# Side-chain substitutions in a minibinder against D-ribose pyranase

Target, D-ribose pyranase: MKKTKVINSDLSRVIATMGHFDKLSIGDAGMPVPSSTEKIDLAVDNGIPSFMQVLNNVLEELEVQRIYLAEEIKVQNPKMLTAIKKRLPDTPITFIPHEEMKKDLADCKAFVRTGEMTPYSNILLESGVTF

Starting minibinder: QSAAEMRRKARSVIAYLEQDVVEGHAHIPEYRADRVEVRARLEEAKARGGGGEGEAEIARLEARIQGLTEYIPETHVFIAETRASIARVKRFFF

Predicted structure:
Amino acid sequence: MKKTKVINSDLSRVIATMGHFDKLSIGDAGMPVPSSTEKIDLAVDNGIPSFMQVLNNVLEELEVQRIYLAEEIKVQNPKMLTAIKKRLPDTPITFIPHEEMKKDLADCKAFVRTGEMTPYSNILLESGVTF
Amino acid sequence: QSAAEMRRKARSVIAYLEQDVVEGHAHIPEYRADRVEVRARLEEAKARGGGGEGEAEIARLEARIQGLTEYIPETHVFIAETRASIARVKRFFF
Repeated sequence: MKKTKVINSDLSRVIATMGHFDKLSIGDAGMPVPSSTEKIDLAVDNGIPSFMQVLNNVLEELEVQRIYLAEEIKVQNPKMLTAIKKRLPDTPITFIPHEEMKKDLADCKAFVRTGEMTPYSNILLESGVTF
Repeated sequence: QSAAEMRRKARSVIAYLEQDVVEGHAHIPEYRADRVEVRARLEEAKARGGGGEGEAEIARLEARIQGLTEYIPETHVFIAETRASIARVKRFFF
């Protein structure tokens, strides 16, 4: 039988502390992160783990009511946008300028750094309720 | 970061990726079951017929079937890519 879905103790801890409306961020290897924001660095090689490899794992444990994506992803990384939409077909998306997303990281509980190398592969996950 | 720290991080990442493989395999039959159910709803909607609202429901159900049909092989690709990532991390660090 499958063991606990939470494998990384720092990420598990952050998810367990999140309340309604709290945000968790996941992003590419180059995303600048405010010094005040806890960074959970999973990158071990270029492209590994990928953005979707981390997002899929997190979504098994976190109930998400809304996501935020950079406006620029629509033109600069439509393949990633399509993948996100297929994984979260019923979740509202709020698009914001990338510069605003960088500022909004200060309000996230943590930023999960992936090895992702494609542009604008960053997401803010807004926690919902499980009931 | 020391070599020991990097190997510990690599083991943690491998565990993440192995979980993705397990979940990917678990989701495929769920997507197939969902597609069967949506097909049944589509058959019922077609039997009802109707005007614009009936046609809109049929279109929505057809789009959902198409989405599930595309996502099943994409999940297989994701599993394969994830296994390749595991092998690469193991080769590089162990």

All structures and binding effects here are model predictions, and experiments might show something different.

## The contacts with target I48 and E60

The first step, V89->Y in the binder's second helix, made for a far worse predicted binder. V89 had rested against target I48, whereas the tyrosine variant could not be placed reliably on the target. A large aromatic ring probably did not fit where the compact valine had sat. The starting design remained the current lead.

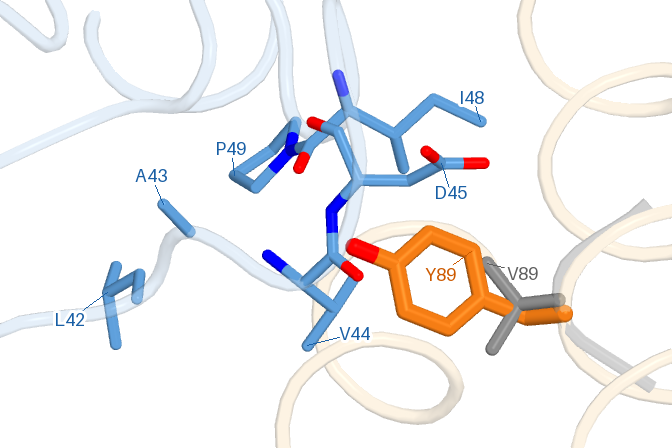
V89->Y laid onto the earlier design's pose near target V44, I48 and P49, with the old side chain gray, the new one orange and target residues blue. In every panel, a dashed line is a polar contact in that particular model; a bond that most other predictions lack is treated as absent in the text.

Introducing E23->N into the first helix increased the binder's predicted affinity. E23 had placed its negative charge close to target E60. Asparagine kept the contact while staying neutral, so relief of charge repulsion was the likely benefit. Elsewhere, binder Y71 gained a hydrogen bond to the backbone of target K86, and binder D20 lost one to the backbone of target N57. This variant became the current lead.

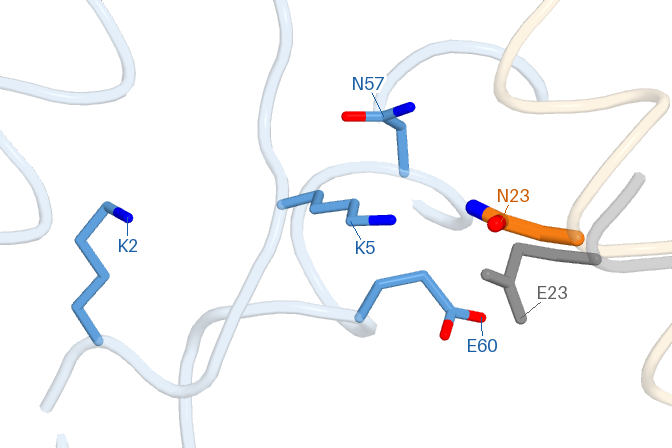
E23->N with target K2, K5, N57 and E60.

## The second helix along target Q53, K86 and D45

Computed binding strength for the T82->F/F93->V variant was far lower than for the current lead. Binder T82 had hydrogen-bonded to target Q53, and binder F93 had grazed target V44. Phenylalanine at 82 removed a hydroxyl and added bulk, while valine at 93 shortened a hydrophobic side chain. The variant had no dependable modelled complex, and the loss could not be assigned to either substitution alone.

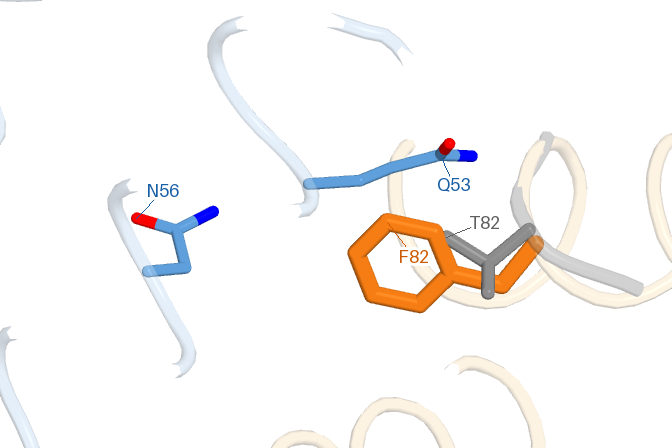
T82->F with target Q53 and N56.

Upon Y71->L, the complex was predicted to form about as readily as before. Leucine gave up the tyrosine's hydrogen bond to the backbone of target K86 and only brushed that residue. Meanwhile, binder E70 settled against K86 and binder F78 against target M52. The hydrogen bond seemed either dispensable or offset by these contacts, and the current lead was kept.

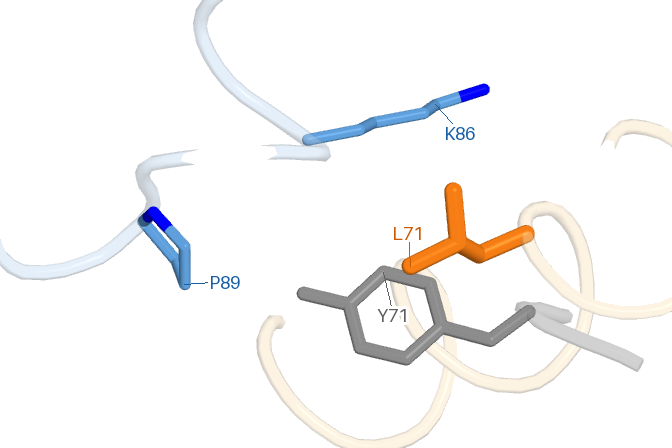
Y71->L with target K86 and P89.

With S85->N, the binder was expected to bind the target less readily. Serine and asparagine both lay against target I48 and hydrogen-bonded to target Q53, so the contacts did not explain the drop. The larger amide may have been harder to accommodate, and S85 stayed.

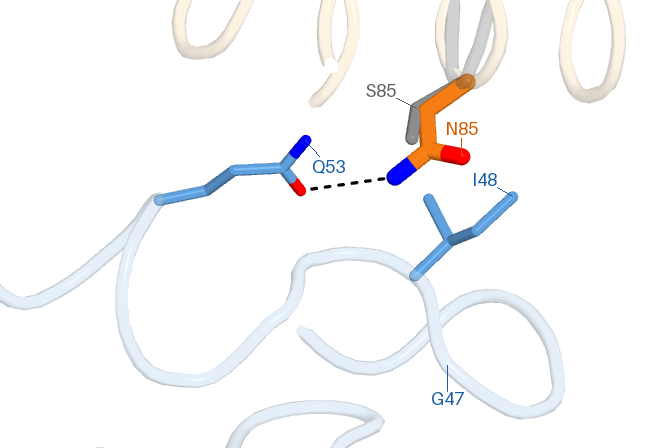
S85->N with target G47, I48 and Q53.

Against the target, R88->P made for a worse binder in the model. Arginine had formed a salt bridge with target D45, hydrogen-bonded to the backbone of N46 and leaned on I48. Proline made no lasting target contact, and binder Y71 also lost its hydrogen bond to target K86. New packing of binder K9 and V89 against target A43 and V44, respectively, did not compensate. Because proline lacks the backbone NH that a helix needs, this step could not separate lost contacts from a disturbed helix.

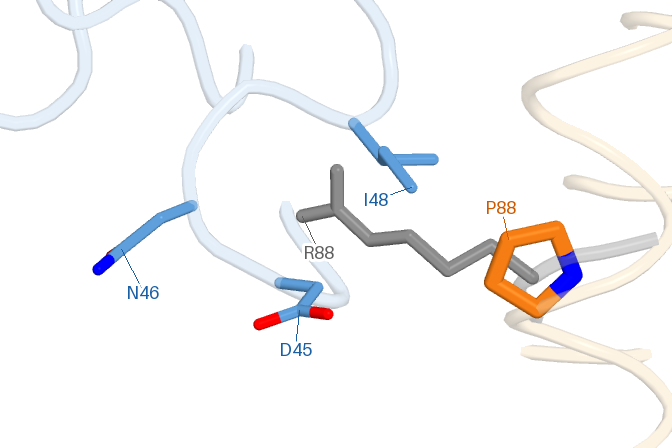
R88->P with target D45, N46 and I48.

Introducing E81->D left the predicted affinity essentially unchanged. Both acidic side chains only skimmed target Q53, so shortening this one probably had little interaction to disturb. The current lead kept E81.

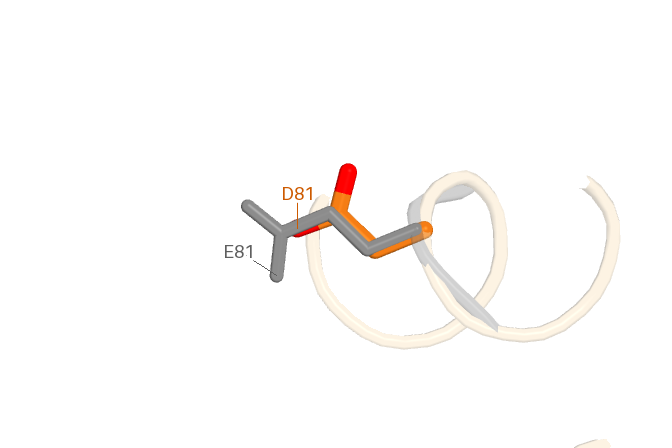
E81->D, with no target residue near enough to be drawn.

Modelled binding strength for the E74->D variant was about level with the current lead. Aspartate kept the salt bridge to target K86 but lost the glutamate's packing against it, while binder E70 and Y71 gained such packing. Either acid appeared adequate opposite this lysine, and the substitution was not carried forward.

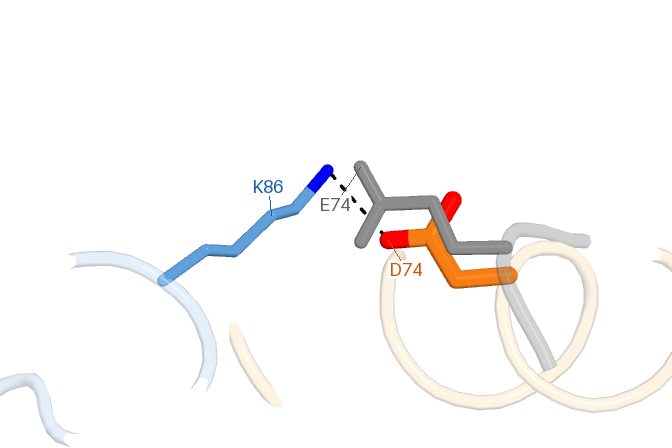
E74->D with target K86.

## The surface around target N57 and the flanks of the site

Upon Y16->L/Y71->L, the complex was predicted to form more readily. Binder Y16, in the first helix, had touched target N8, L11, L42, V54 and N57, with hydrogen bonds to N57 and the backbone of V54. L16 kept only packing against N57. Binder L71 again gave up the hydrogen bond to target K86. Elsewhere, binder K9, V13 and F78 gained packing against target A43, P49 and M52, respectively.

Since Y71->L alone had been neutral, the gain probably came from Y16->L or from the pairing. A smaller residue at 16 may have let the helix seat better, which would explain how a side chain with fewer contacts could be favored. Both substitutions entered the current lead.

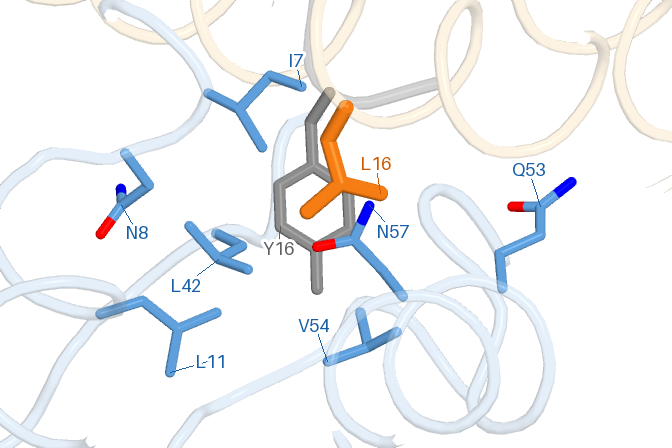
Y16->L with target N8, L11, L42, V54 and N57.

With L16->M, the binder was expected to bind much as before. Methionine kept the contact with target N57 and also reached P49 and V54, while binder R64 met target P89. These additions brought no clear benefit, perhaps because holding a flexible side chain in place has its own cost. L16 stayed.

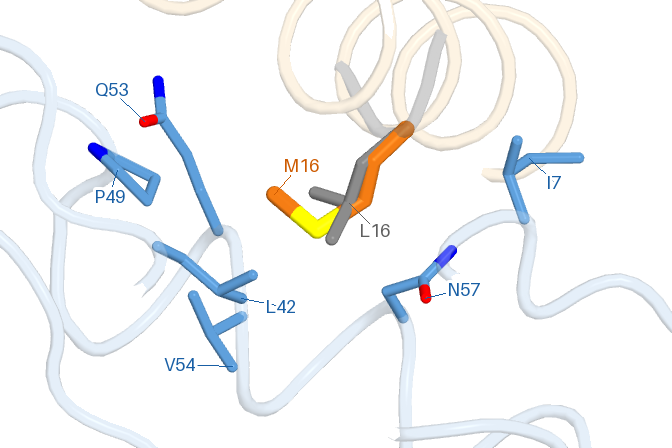
L16->M with target P49, V54 and N57.

R88->S made for an essentially unchanged predicted binder. Serine lost the salt bridge to target D45 and the hydrogen bond to N46, and scarcely reached I48. Although the current lead had changed since the proline step, this tolerance suggested that proline had done its harm by disturbing the helix. The arginine was retained, but its contacts looked optional.

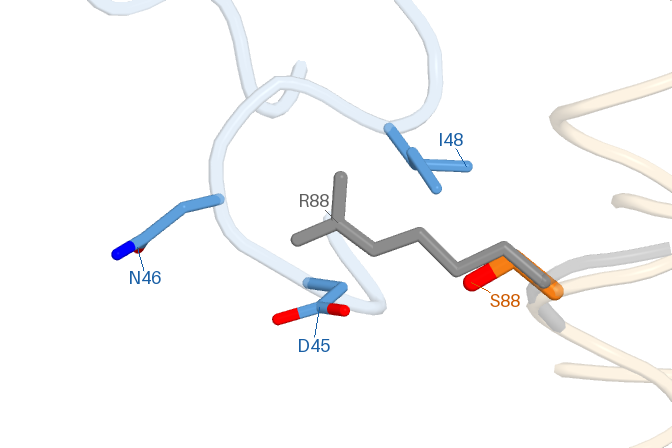
R88->S with target D45, N46 and I48.

Introducing E81->L left the computed affinity about where it was. Leucine, like glutamate and aspartate, made only glancing contact with target Q53. Neither charge nor hydrophobicity seemed to matter much at this peripheral position, and the current lead stood.

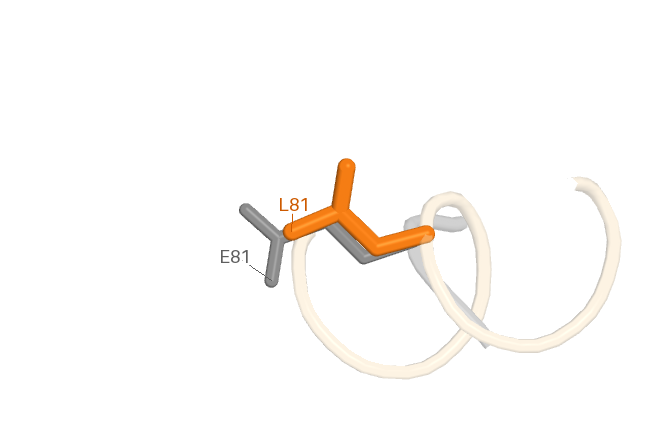
E81->L, with no target residue close enough to appear.

## The regions around target I7, V44 and P89

Predicted binding strength for the Q19->I variant was level with the current lead. Glutamine, in the first helix, had lightly touched target I7 and N57, whereas isoleucine sat more firmly against I7. This small hydrophobic contact apparently added little, and it was not adopted.

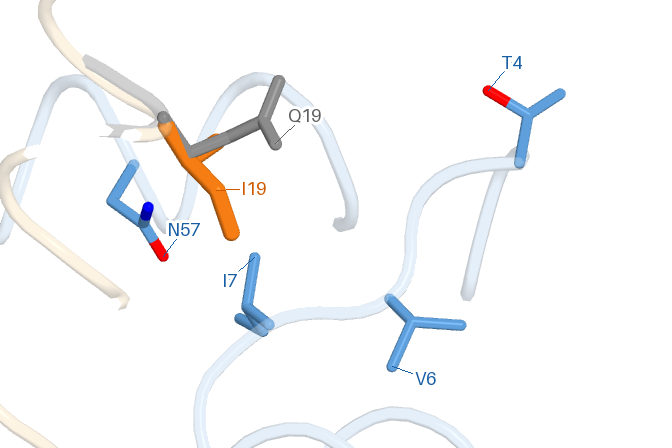
Q19->I with target T4, V6, I7 and N57.

Upon Q19->V/V89->W, the modelled complex formed far less readily. Binder V19 met target I7, as isoleucine had. W89 kept the contact with target I48 and spread onto V44 and D45, while binder F93 lost its hold on V44. The substitutions were not tested separately, but the neutral Q19->I and the damaging V89->Y made tryptophan the likelier cause. Its ring may have crowded out a neighbor in making contacts of its own.

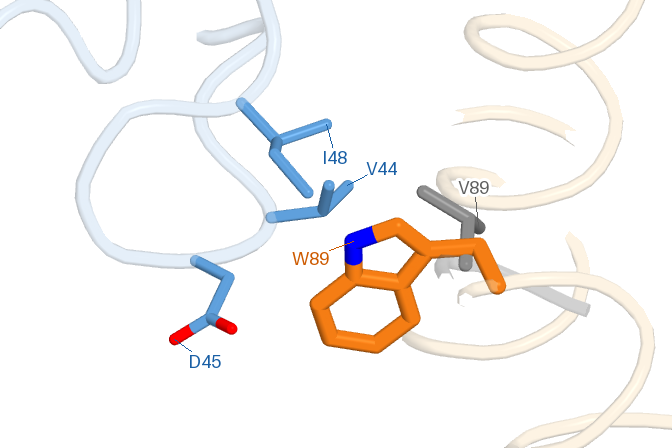
V89->W with target V44, D45 and I48.

With G67->L in the second helix, the binder was predicted to bind the target more readily. Glycine had made no persistent contact, whereas leucine reached target K86 and P89. Binder Q19 also gained a contact with target K5, and binder F78 lost one with target M52. A proline ring and the hydrocarbon stem of a lysine both offer nonpolar surface, which plausibly suited leucine. Replacing a flexible glycine may also have steadied the helix. This variant became the current lead.

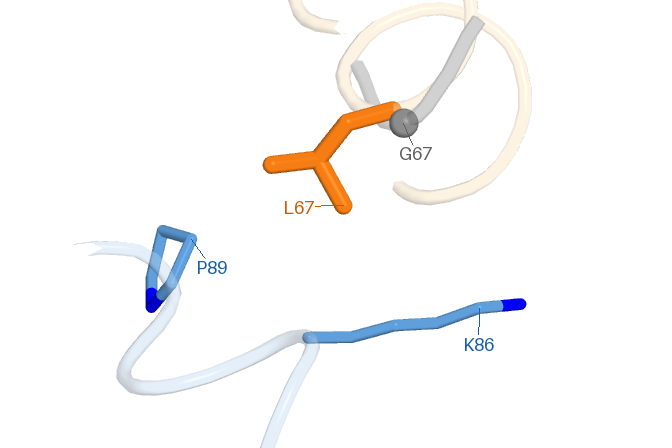
G67->L with target K86 and P89.

Against the target, A15->I made for a binder of about the same predicted strength. Alanine, in the first helix, had no consistent target contact in the current lead. Isoleucine reached target I7, while binder Q19 lost its contact with target K5. As at position 19, touching I7 brought no net gain, and A15 stayed.

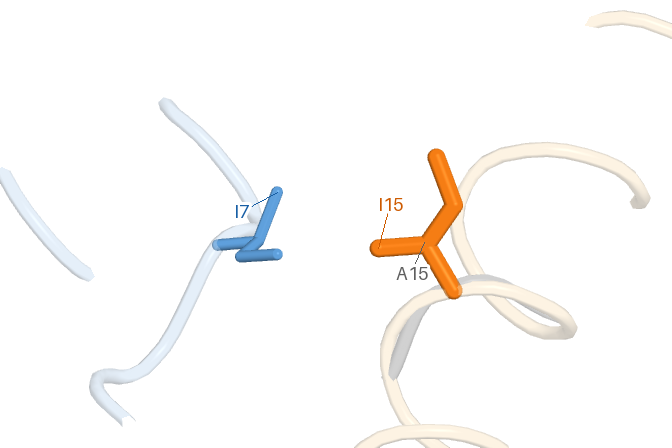
A15->I with target I7.

Introducing V13->F/F93->Y sharply decreased the predicted affinity. Binder F13 kept the valine's contacts with target L42, V44 and P49 and added A43. Binder Y93 stayed against target V44 and added a hydrogen bond to its backbone. However, binder K9 lost both its packing against target D41 and its hydrogen bond to that residue's backbone, and binder S85 slipped off target I48. Added bulk may have wedged these neighbors away, though neither substitution could be blamed individually. The pair was discarded.

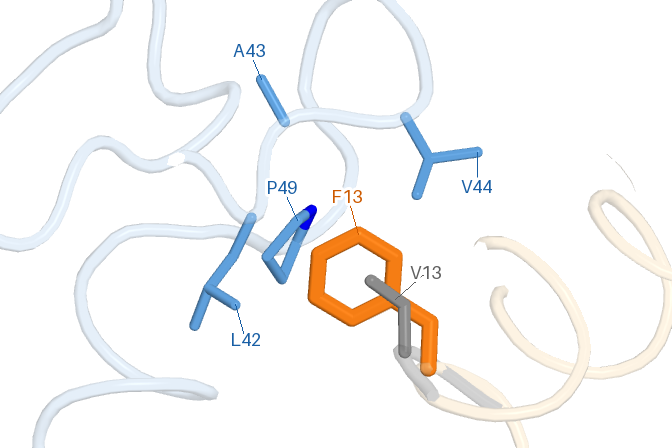
V13->F with target L42, A43, V44 and P49.

Computed binding strength for the A15->M variant was roughly level with the current lead. Methionine reached target I7, which alanine had not, and the backbone of binder L16 gained a hydrogen bond to target N57. Binder Q19 again lost target K5. Flexible methionine thus did no more than branched isoleucine here, and the current lead was kept.

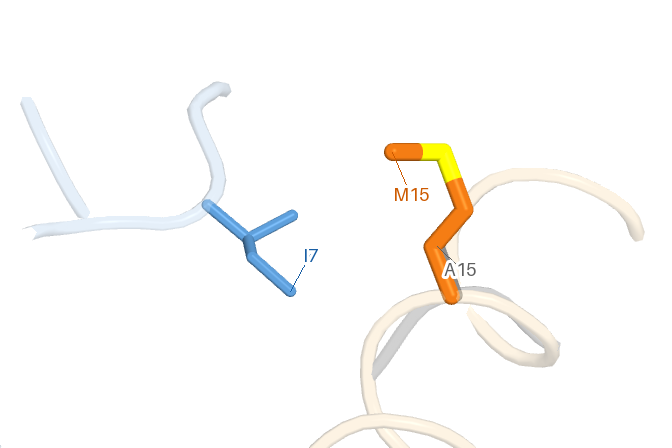
A15->M with target I7.

## The interface as a whole

The best design overall carried Y16->L/E23->N/G67->L/Y71->L. It was predicted to bind far better than the starting design, and its interface was modelled with confidence.

Final sequence: QSAAEMRRKARSVIALLEQDVVNGHAHIPEYRADRVEVRARLEEAKARGGGGEGEAEIARLEARIQLLTELIPETHVFIAETRASIARVKRFFF

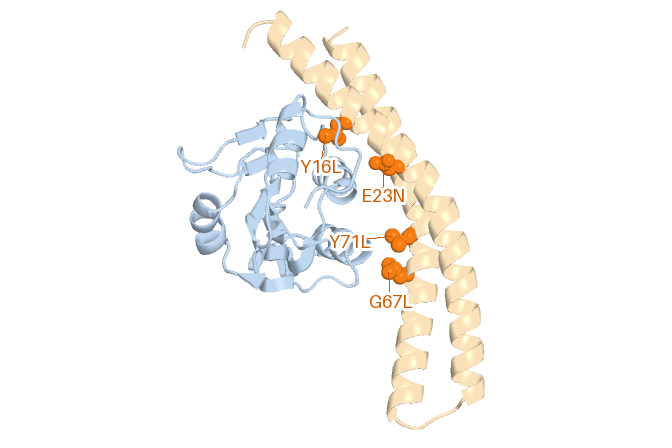
The whole final complex, with the target pale blue, the binder pale orange and the side chains that differ from the start as orange spheres.

On the target's nonpolar loop residues L42, V44, I48 and P49, the predictions favored compact valines at binder positions 13 and 89, with F93 alongside. Next to them, binder K9 paired with target D41 and hydrogen-bonded to the loop's backbone. Around target Q53, they favored the binder's small hydroxyl-bearing T82 and S85, flanked by L17 and F78. K9, L17 and F78 were never varied, and positions 13, 82 and 93 changed only in paired substitutions, so those preferences were less certain.

Elsewhere, the predictions favored leucine or methionine at binder position 16 against target N57, a neutral asparagine at 23 opposite target E60, and leucine at 67 against target K86 and P89. Binder E70 and E74 formed salt bridges with K86, and aspartate served equally at 74. Binder positions 15, 19, 71 and 81 tolerated the single substitutions tried, as 88 tolerated serine.

The predictions argued against a negative charge at binder position 23, proline at 88, asparagine at 85 and large aromatic rings at 89, and probably at 13 and 82. They favored added bulk where it filled an unused space, as at 67, and disfavored it where a small side chain already fitted closely.